Mutations in a minibinder designed against a bacterial DUF3820 family protein

Target sequence: MQENGLNPQLLKDLVKMQMPFGKYKGRILCDLPVSYLEWFDAKGYPDGKLGMLLQTMHVIKINGLEDLLKPLKR

Starting binder, 89 residues: RSRLIRELRKIIPKIKRRIKAYERVFERAKKEAKDDDDDDEDDDDDDEEIEERVDREFRRESGGDERPKDLPFLVRIAELAEALLKELA

The site was a mostly helical surface of the target, combining hydrophobic residues (including Leu6, Pro8, Leu10, Val59, Ile60, Leu65, Leu68 and Pro71) with polar ones such as Asp41 and Asn63. The binder met it mainly through helices 1 and 4. All structures and binding outcomes were computed, not measured. Each mutant was built on the incumbent, the best design up to that point.

1. With E7F, R18A, E66M and E87T in place, predicted binding was weaker than for the incumbent. No reliable complex emerged. Binder Glu7 had rested on target Pro71, and binder Arg18 had hydrogen-bonded to target Asn63, which an alanine side chain cannot do. No single mutation could be blamed.

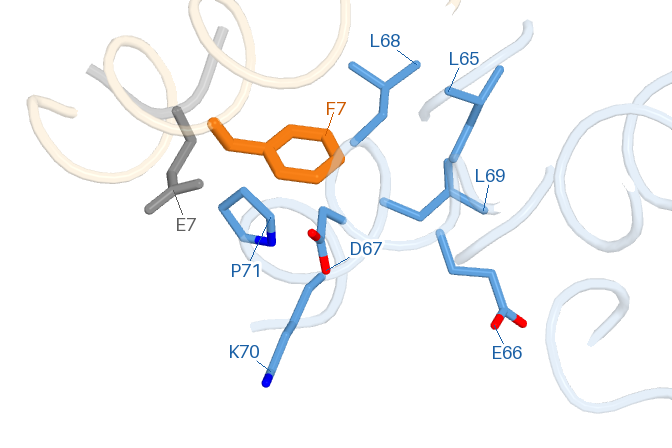
E7F overlaid on the incumbent's pose near target Asp67, Leu68 and Pro71, with the old side chain gray, the new one orange and target residues blue. Throughout, dashed lines are the polar contacts of just the one model drawn; some don't hold up in repeat predictions, and the text doesn't count them.

2. E7F, E66D, R67T and L80Y produced looser predicted binding. Binder Thr67 lost the arginine's salt bridge to target Asp41 and hydrogen bond to His58. Binder Tyr80 met target Pro8, Leu11 and Leu72, leaving Leu6, Asn7 and Leu10. The pose shifted, perhaps to accommodate the larger ring, and binder Phe7 lay against target Asp67 and Leu68.

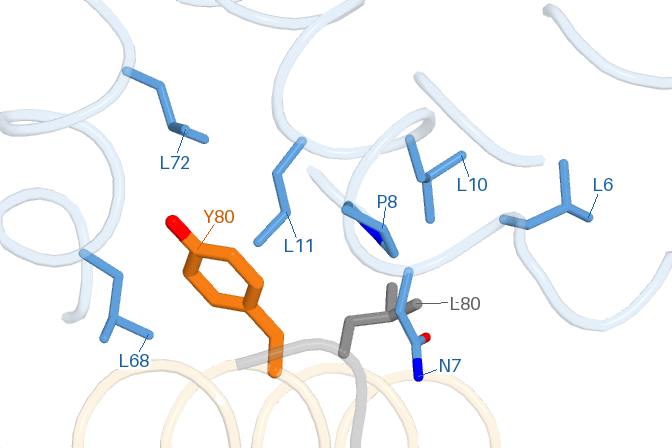
L80Y with target Leu6, Pro8, Leu11 and Leu72.

3. For the R18Q mutant, predicted binding strength fell sharply. Binder Arg18 had hydrogen-bonded to target Asn63, and without it no dependable pose was found. Glutamine can also donate hydrogen bonds, so arginine's reach or charge probably mattered.

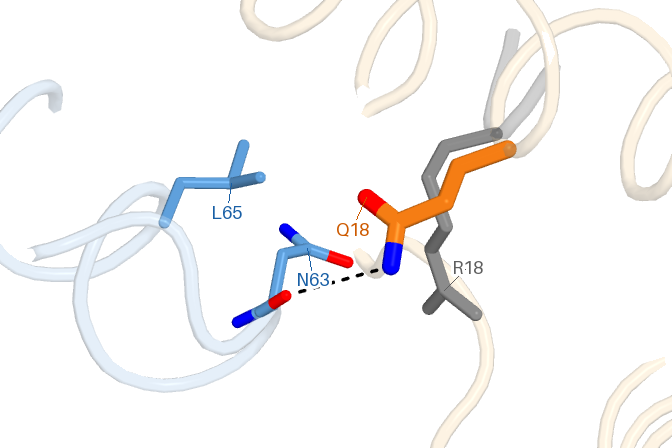
R18Q with target Asn63 and Leu65.

4. With I11M, R67H and A81F, the binder was predicted to hold the target far less firmly. Its placement became uncertain. Binder Ile11 had packed against target Leu65 and Leu68, and binder Arg67 had paired with target Asp41. Binder Ala81 had only grazed target Leu11 and Leu68, where phenylalanine may have lacked room.

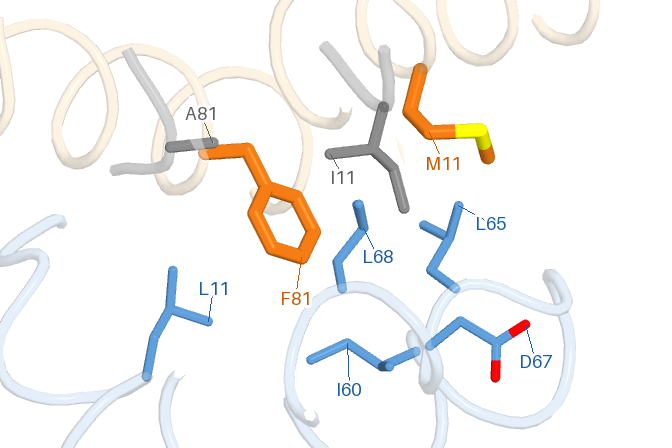
A81F and I11M with target Leu11, Ile60, Leu65 and Leu68.

5. D42K, R76M and L88F seemed to favor complex formation in the prediction, and this mutant became the incumbent. Binder Arg76 had merely brushed target Met52, whereas Met76 packed against target Leu10, plausibly a better match for an uncharged, flexible side chain. Binder Lys42 and Phe88 made no stable contact, and helix 1 lost some packing at target Pro71 and Leu72.

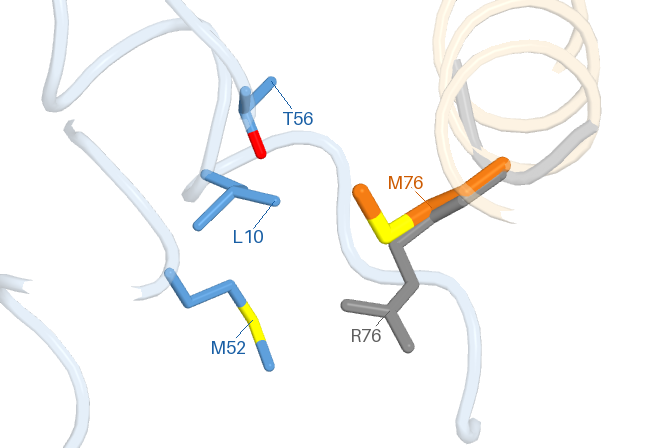
R76M with target Leu10, Met52 and Thr56.

6. With E7K, K14H, Y22R and A83N in place, modelled binding was weaker. Binder Lys7 sat near the like charge of target Lys70. Binder His14 lost the lysine's hydrogen bond to the target Gly64 backbone, and binder Arg22 lost the tyrosine's bond to target Asn63. A new hydrogen bond from binder Asn83 to the target Leu6 backbone apparently did not compensate.

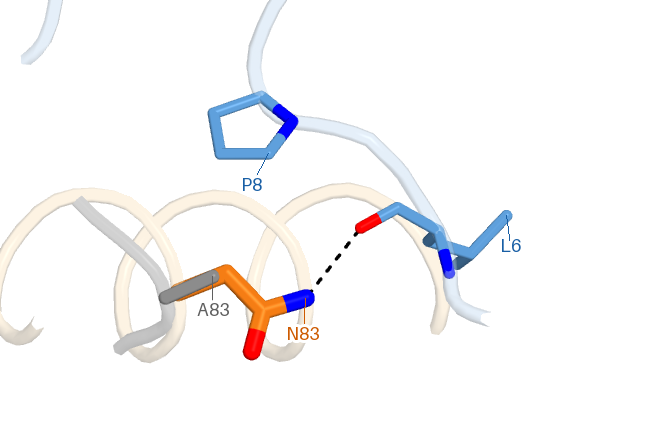
A83N with target Leu6 and Pro8.

7. R1S, E7Q and A83I produced tighter predicted binding and were carried forward. Binder Gln7 settled against target Pro71, which the glutamate had by then only skimmed. Binder Ile83 kept alanine's contact with target Pro8, presumably covering the ring more fully. Binder Ser1 stayed out of contact.

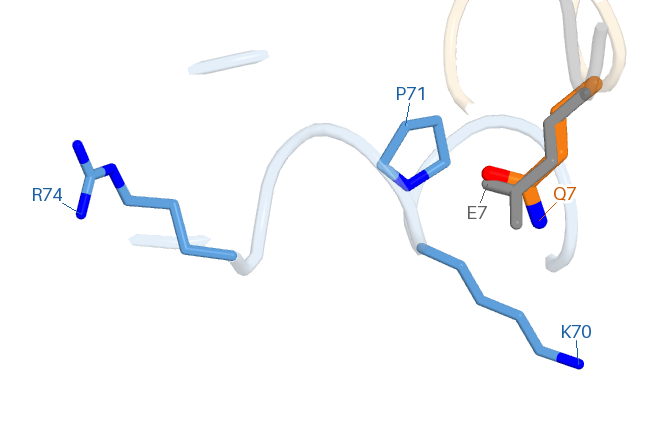
E7Q with target Lys70, Pro71 and Arg74.

8. For the mutant with L8I, R18Y, R67N and I77Y, expected binding strength dropped steeply. No convincing complex was obtained. The arginines that had bonded to target Asn63 and Asp41 were both gone, and tyrosine may have been too bulky where binder Ile77 had fitted against target Thr56, Val59 and Ile60.

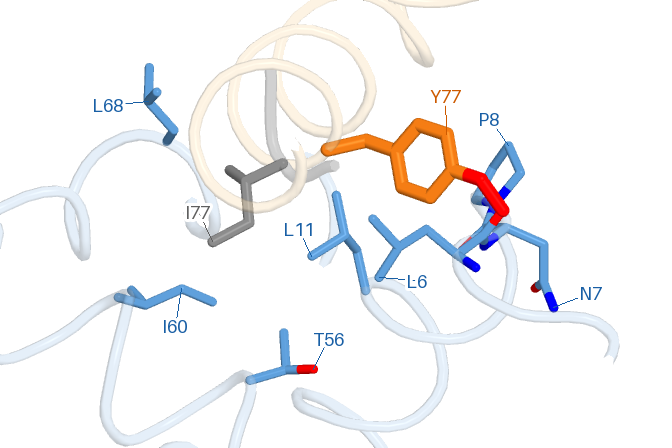
I77Y with target Leu11, Thr56, Ile60 and Leu68.

9. With F73L, L74G and L80I, the modelled binder held the target much less firmly. Its pose was unresolved. Binder Phe73 had covered target Met52, Gln55, Thr56 and Val59; binder Leu74, target Val59 and Asn63; and binder Leu80, the target patch from Leu6 to Leu11. Shrinking or reshaping these side chains probably undermined the packing, and glycine can also destabilize a helix.

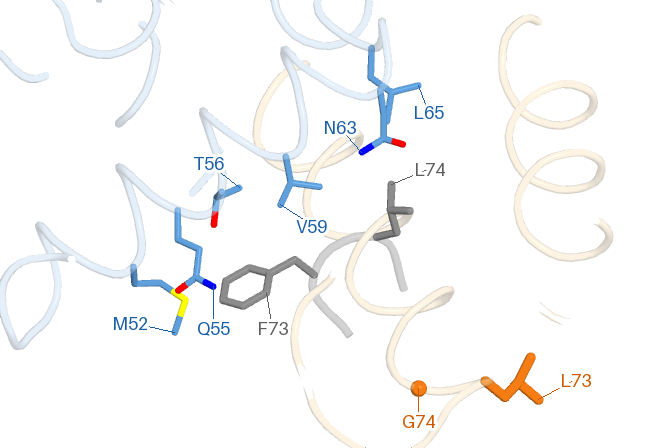
F73L and L74G overlaid on the incumbent's pose near target Met52, Val59 and Asn63.

10. K14N, D70V and L80H were predicted to strongly disfavor complex formation. Binder Asn14 no longer reached target Gly64 or Leu65, while binder Val70 still touched target Val59. Binder His80 hydrogen-bonded to the target Asn7 backbone but gave up Leu6 and Pro8, likely a poor trade in a hydrophobic patch. Binder Tyr22, Arg67 and Lys69 also lost polar contacts.

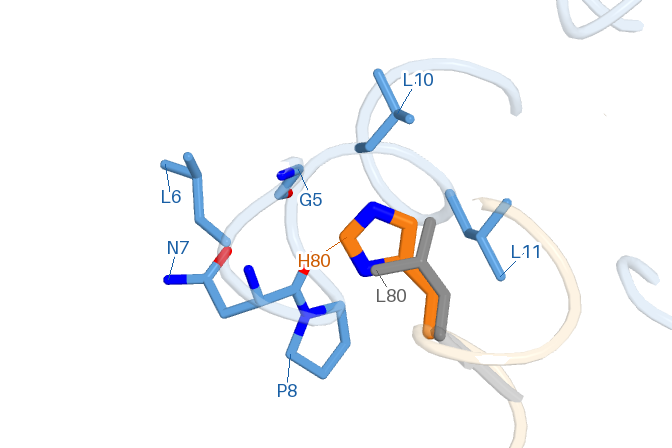
L80H with target Leu6, Asn7, Pro8 and Leu10.

11. With L4Q, D35I, I77L and E79R in place, computed binding was stronger, and this mutant became the incumbent. Binder Gln4 kept leucine's packing at target Pro71 and added a hydrogen bond to its backbone. Binder Leu77 traded target Thr56 and Val59 for Leu68 while keeping Ile60. Binder Arg79 formed a salt bridge with target Glu3, and binder Ile35 lay outside the interface. Their separate contributions were unknown.

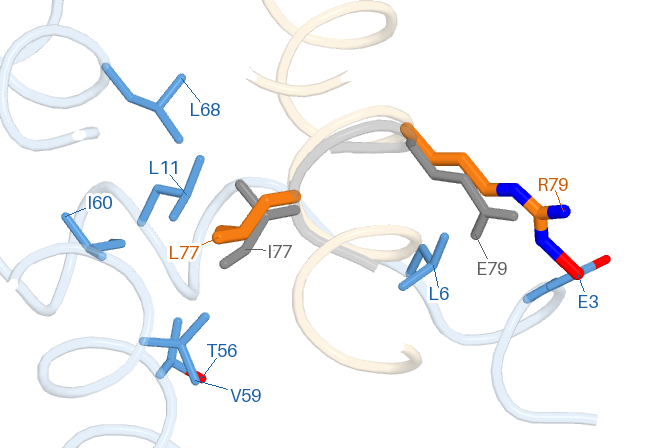
I77L and E79R with target Glu3, Leu6, Ile60 and Leu68.

12. L8P, I11F, L80D and E87V produced far looser predicted binding. The complex could not be modelled reliably. Proline probably disturbed helix 1, where binder Leu8 had met target Pro71, and aspartate put a charge where binder Leu80 had faced target Leu6, Pro8 and Leu11. Valine could not sustain the salt bridge that binder Glu87 now made with target Lys12.

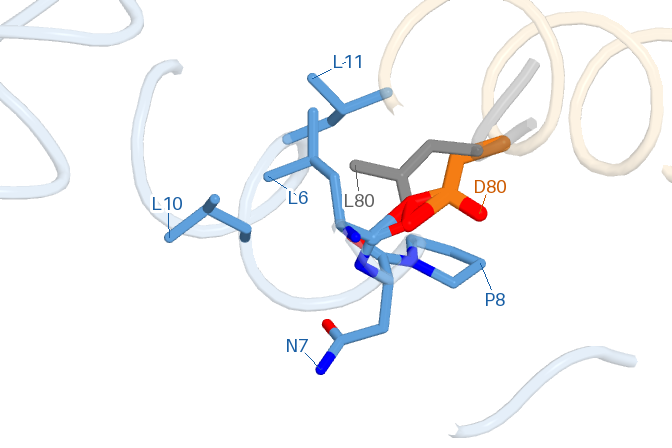
L80D with target Leu6, Pro8, Leu10 and Leu11.

13. For the mutant with R18L, L74W and E87R, predicted binding strength shrank greatly. No trustworthy pose remained. Binder Leu18 could not replace arginine's hydrogen bond to target Asn63, binder Trp74 may have crowded target Val59, and binder Arg87 would be expected to repel target Lys12.

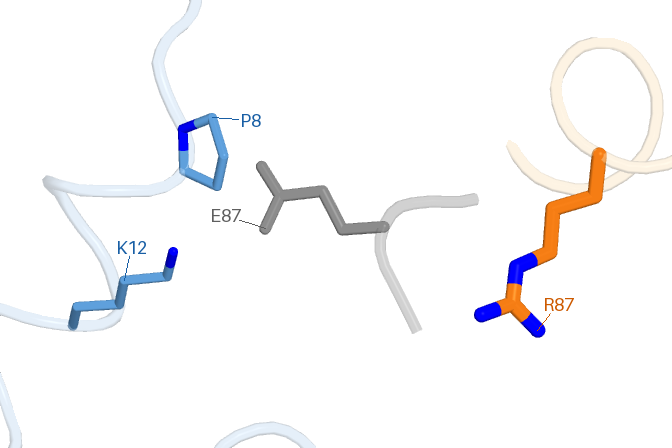
E87R overlaid on the incumbent's pose near target Pro8 and Lys12.

14. With V54G, the binder was predicted to hold the target more firmly, and the mutation was retained. Neither residue at this loop position made steady target contact. Binder Tyr22 gained packing against target Asn63, while binder Arg67 lost its hydrogen bond to target His58. The contacts did not clearly explain the gain, which may have reflected a more flexible loop.

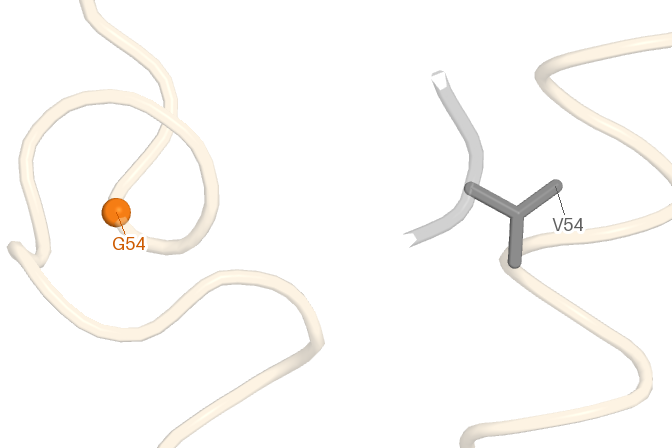
V54G with the previous binder overlaid on the new pose and no target residue near enough to draw.

15. D65Q, L74H and E87Q seemed to disfavor complex formation heavily in the model. The binder had no well-defined placement. Binder Asp65 had scarcely met target Ile62, so the likelier causes were a polar histidine beside target Val59 and the loss of the charge paired with target Lys12.

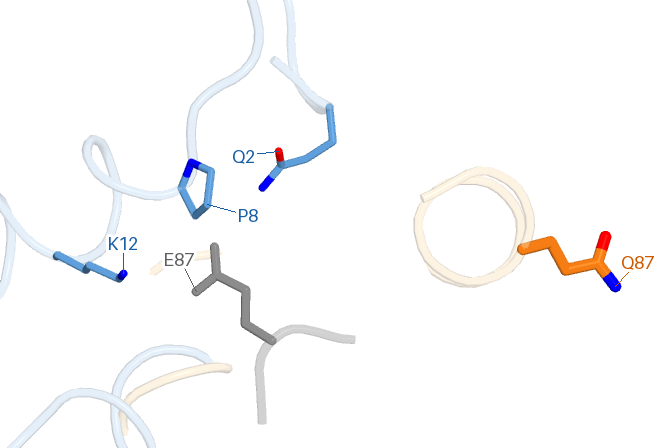
E87Q overlaid on the incumbent's pose near target Gln2, Pro8 and Lys12.

16. With R79H in place, predicted binding was about the same, and the incumbent stood. Both side chains packed against target Leu6. The earlier salt bridge to target Glu3 was already absent, suggesting that this position did not need a positive charge.

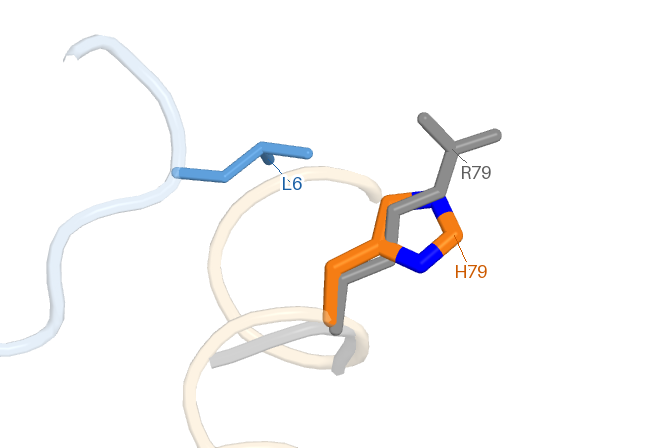
R79H with target Leu6.

17. S2R, R18Q and E52A produced much looser computed binding. Binder positions 2 and 52 stayed clear of the target. Binder Gln18 touched target Asn63 without hydrogen-bonding to it, and binder Ile11 lost its packing against target Leu65. As in mutant 3, glutamine appeared unable to stand in for arginine.

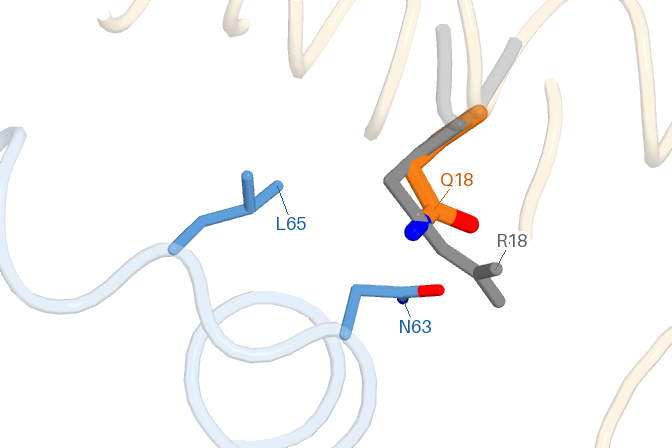
R18Q with target Asn63 and Leu65.

Mutant 14 was the best design overall, with a confidently modelled interface and far stronger predicted binding than the starting binder. It carried R1S, L4Q, E7Q, D35I, D42K, V54G, R76M, I77L, E79R, A83I and L88F.

Final sequence: SSRQIRQLRKIIPKIKRRIKAYERVFERAKKEAKIDDDDDEKDDDDDEEIEERGDREFRRESGGDERPKDLPFLVMLARLAEILLKEFA

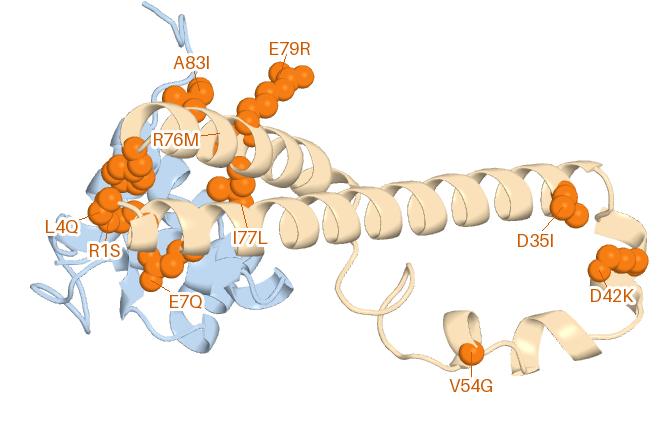
The final complex, with the target pale blue, the binder pale orange and side chains that differ from the start as orange spheres.

The predictions favored a closely fitted hydrophobic face on binder helix 4: Phe73 and Leu74 over target Val59, Leu77 against target Ile60 and Leu68, and Met76, Leu80, Ile83 and Leu84 around the target patch from Leu6 to Leu11. On helix 1, they favored hydrophobic Ile11 at target Leu65 and neutral glutamines at positions 4 and 7 beside target Pro71.

Among polar contacts, binder Arg18 at target Asn63 had the clearest support, since replacing it alone was very costly. The best design also placed binder Tyr22 at target Asn63, binder Lys14 at the target Gly64 backbone, binder Arg67 and Lys69 at target Asp41, and binder Glu87 at target Lys12. Binder position 79 accepted arginine or histidine.

With the caveat that most mutations came in groups, the predictions argued against replacing binder Arg18 or Leu80, changing the size or polarity of binder Leu74, putting aromatic rings at binder positions 77 or 81, and bringing positive charge near target Lys12 or Lys70.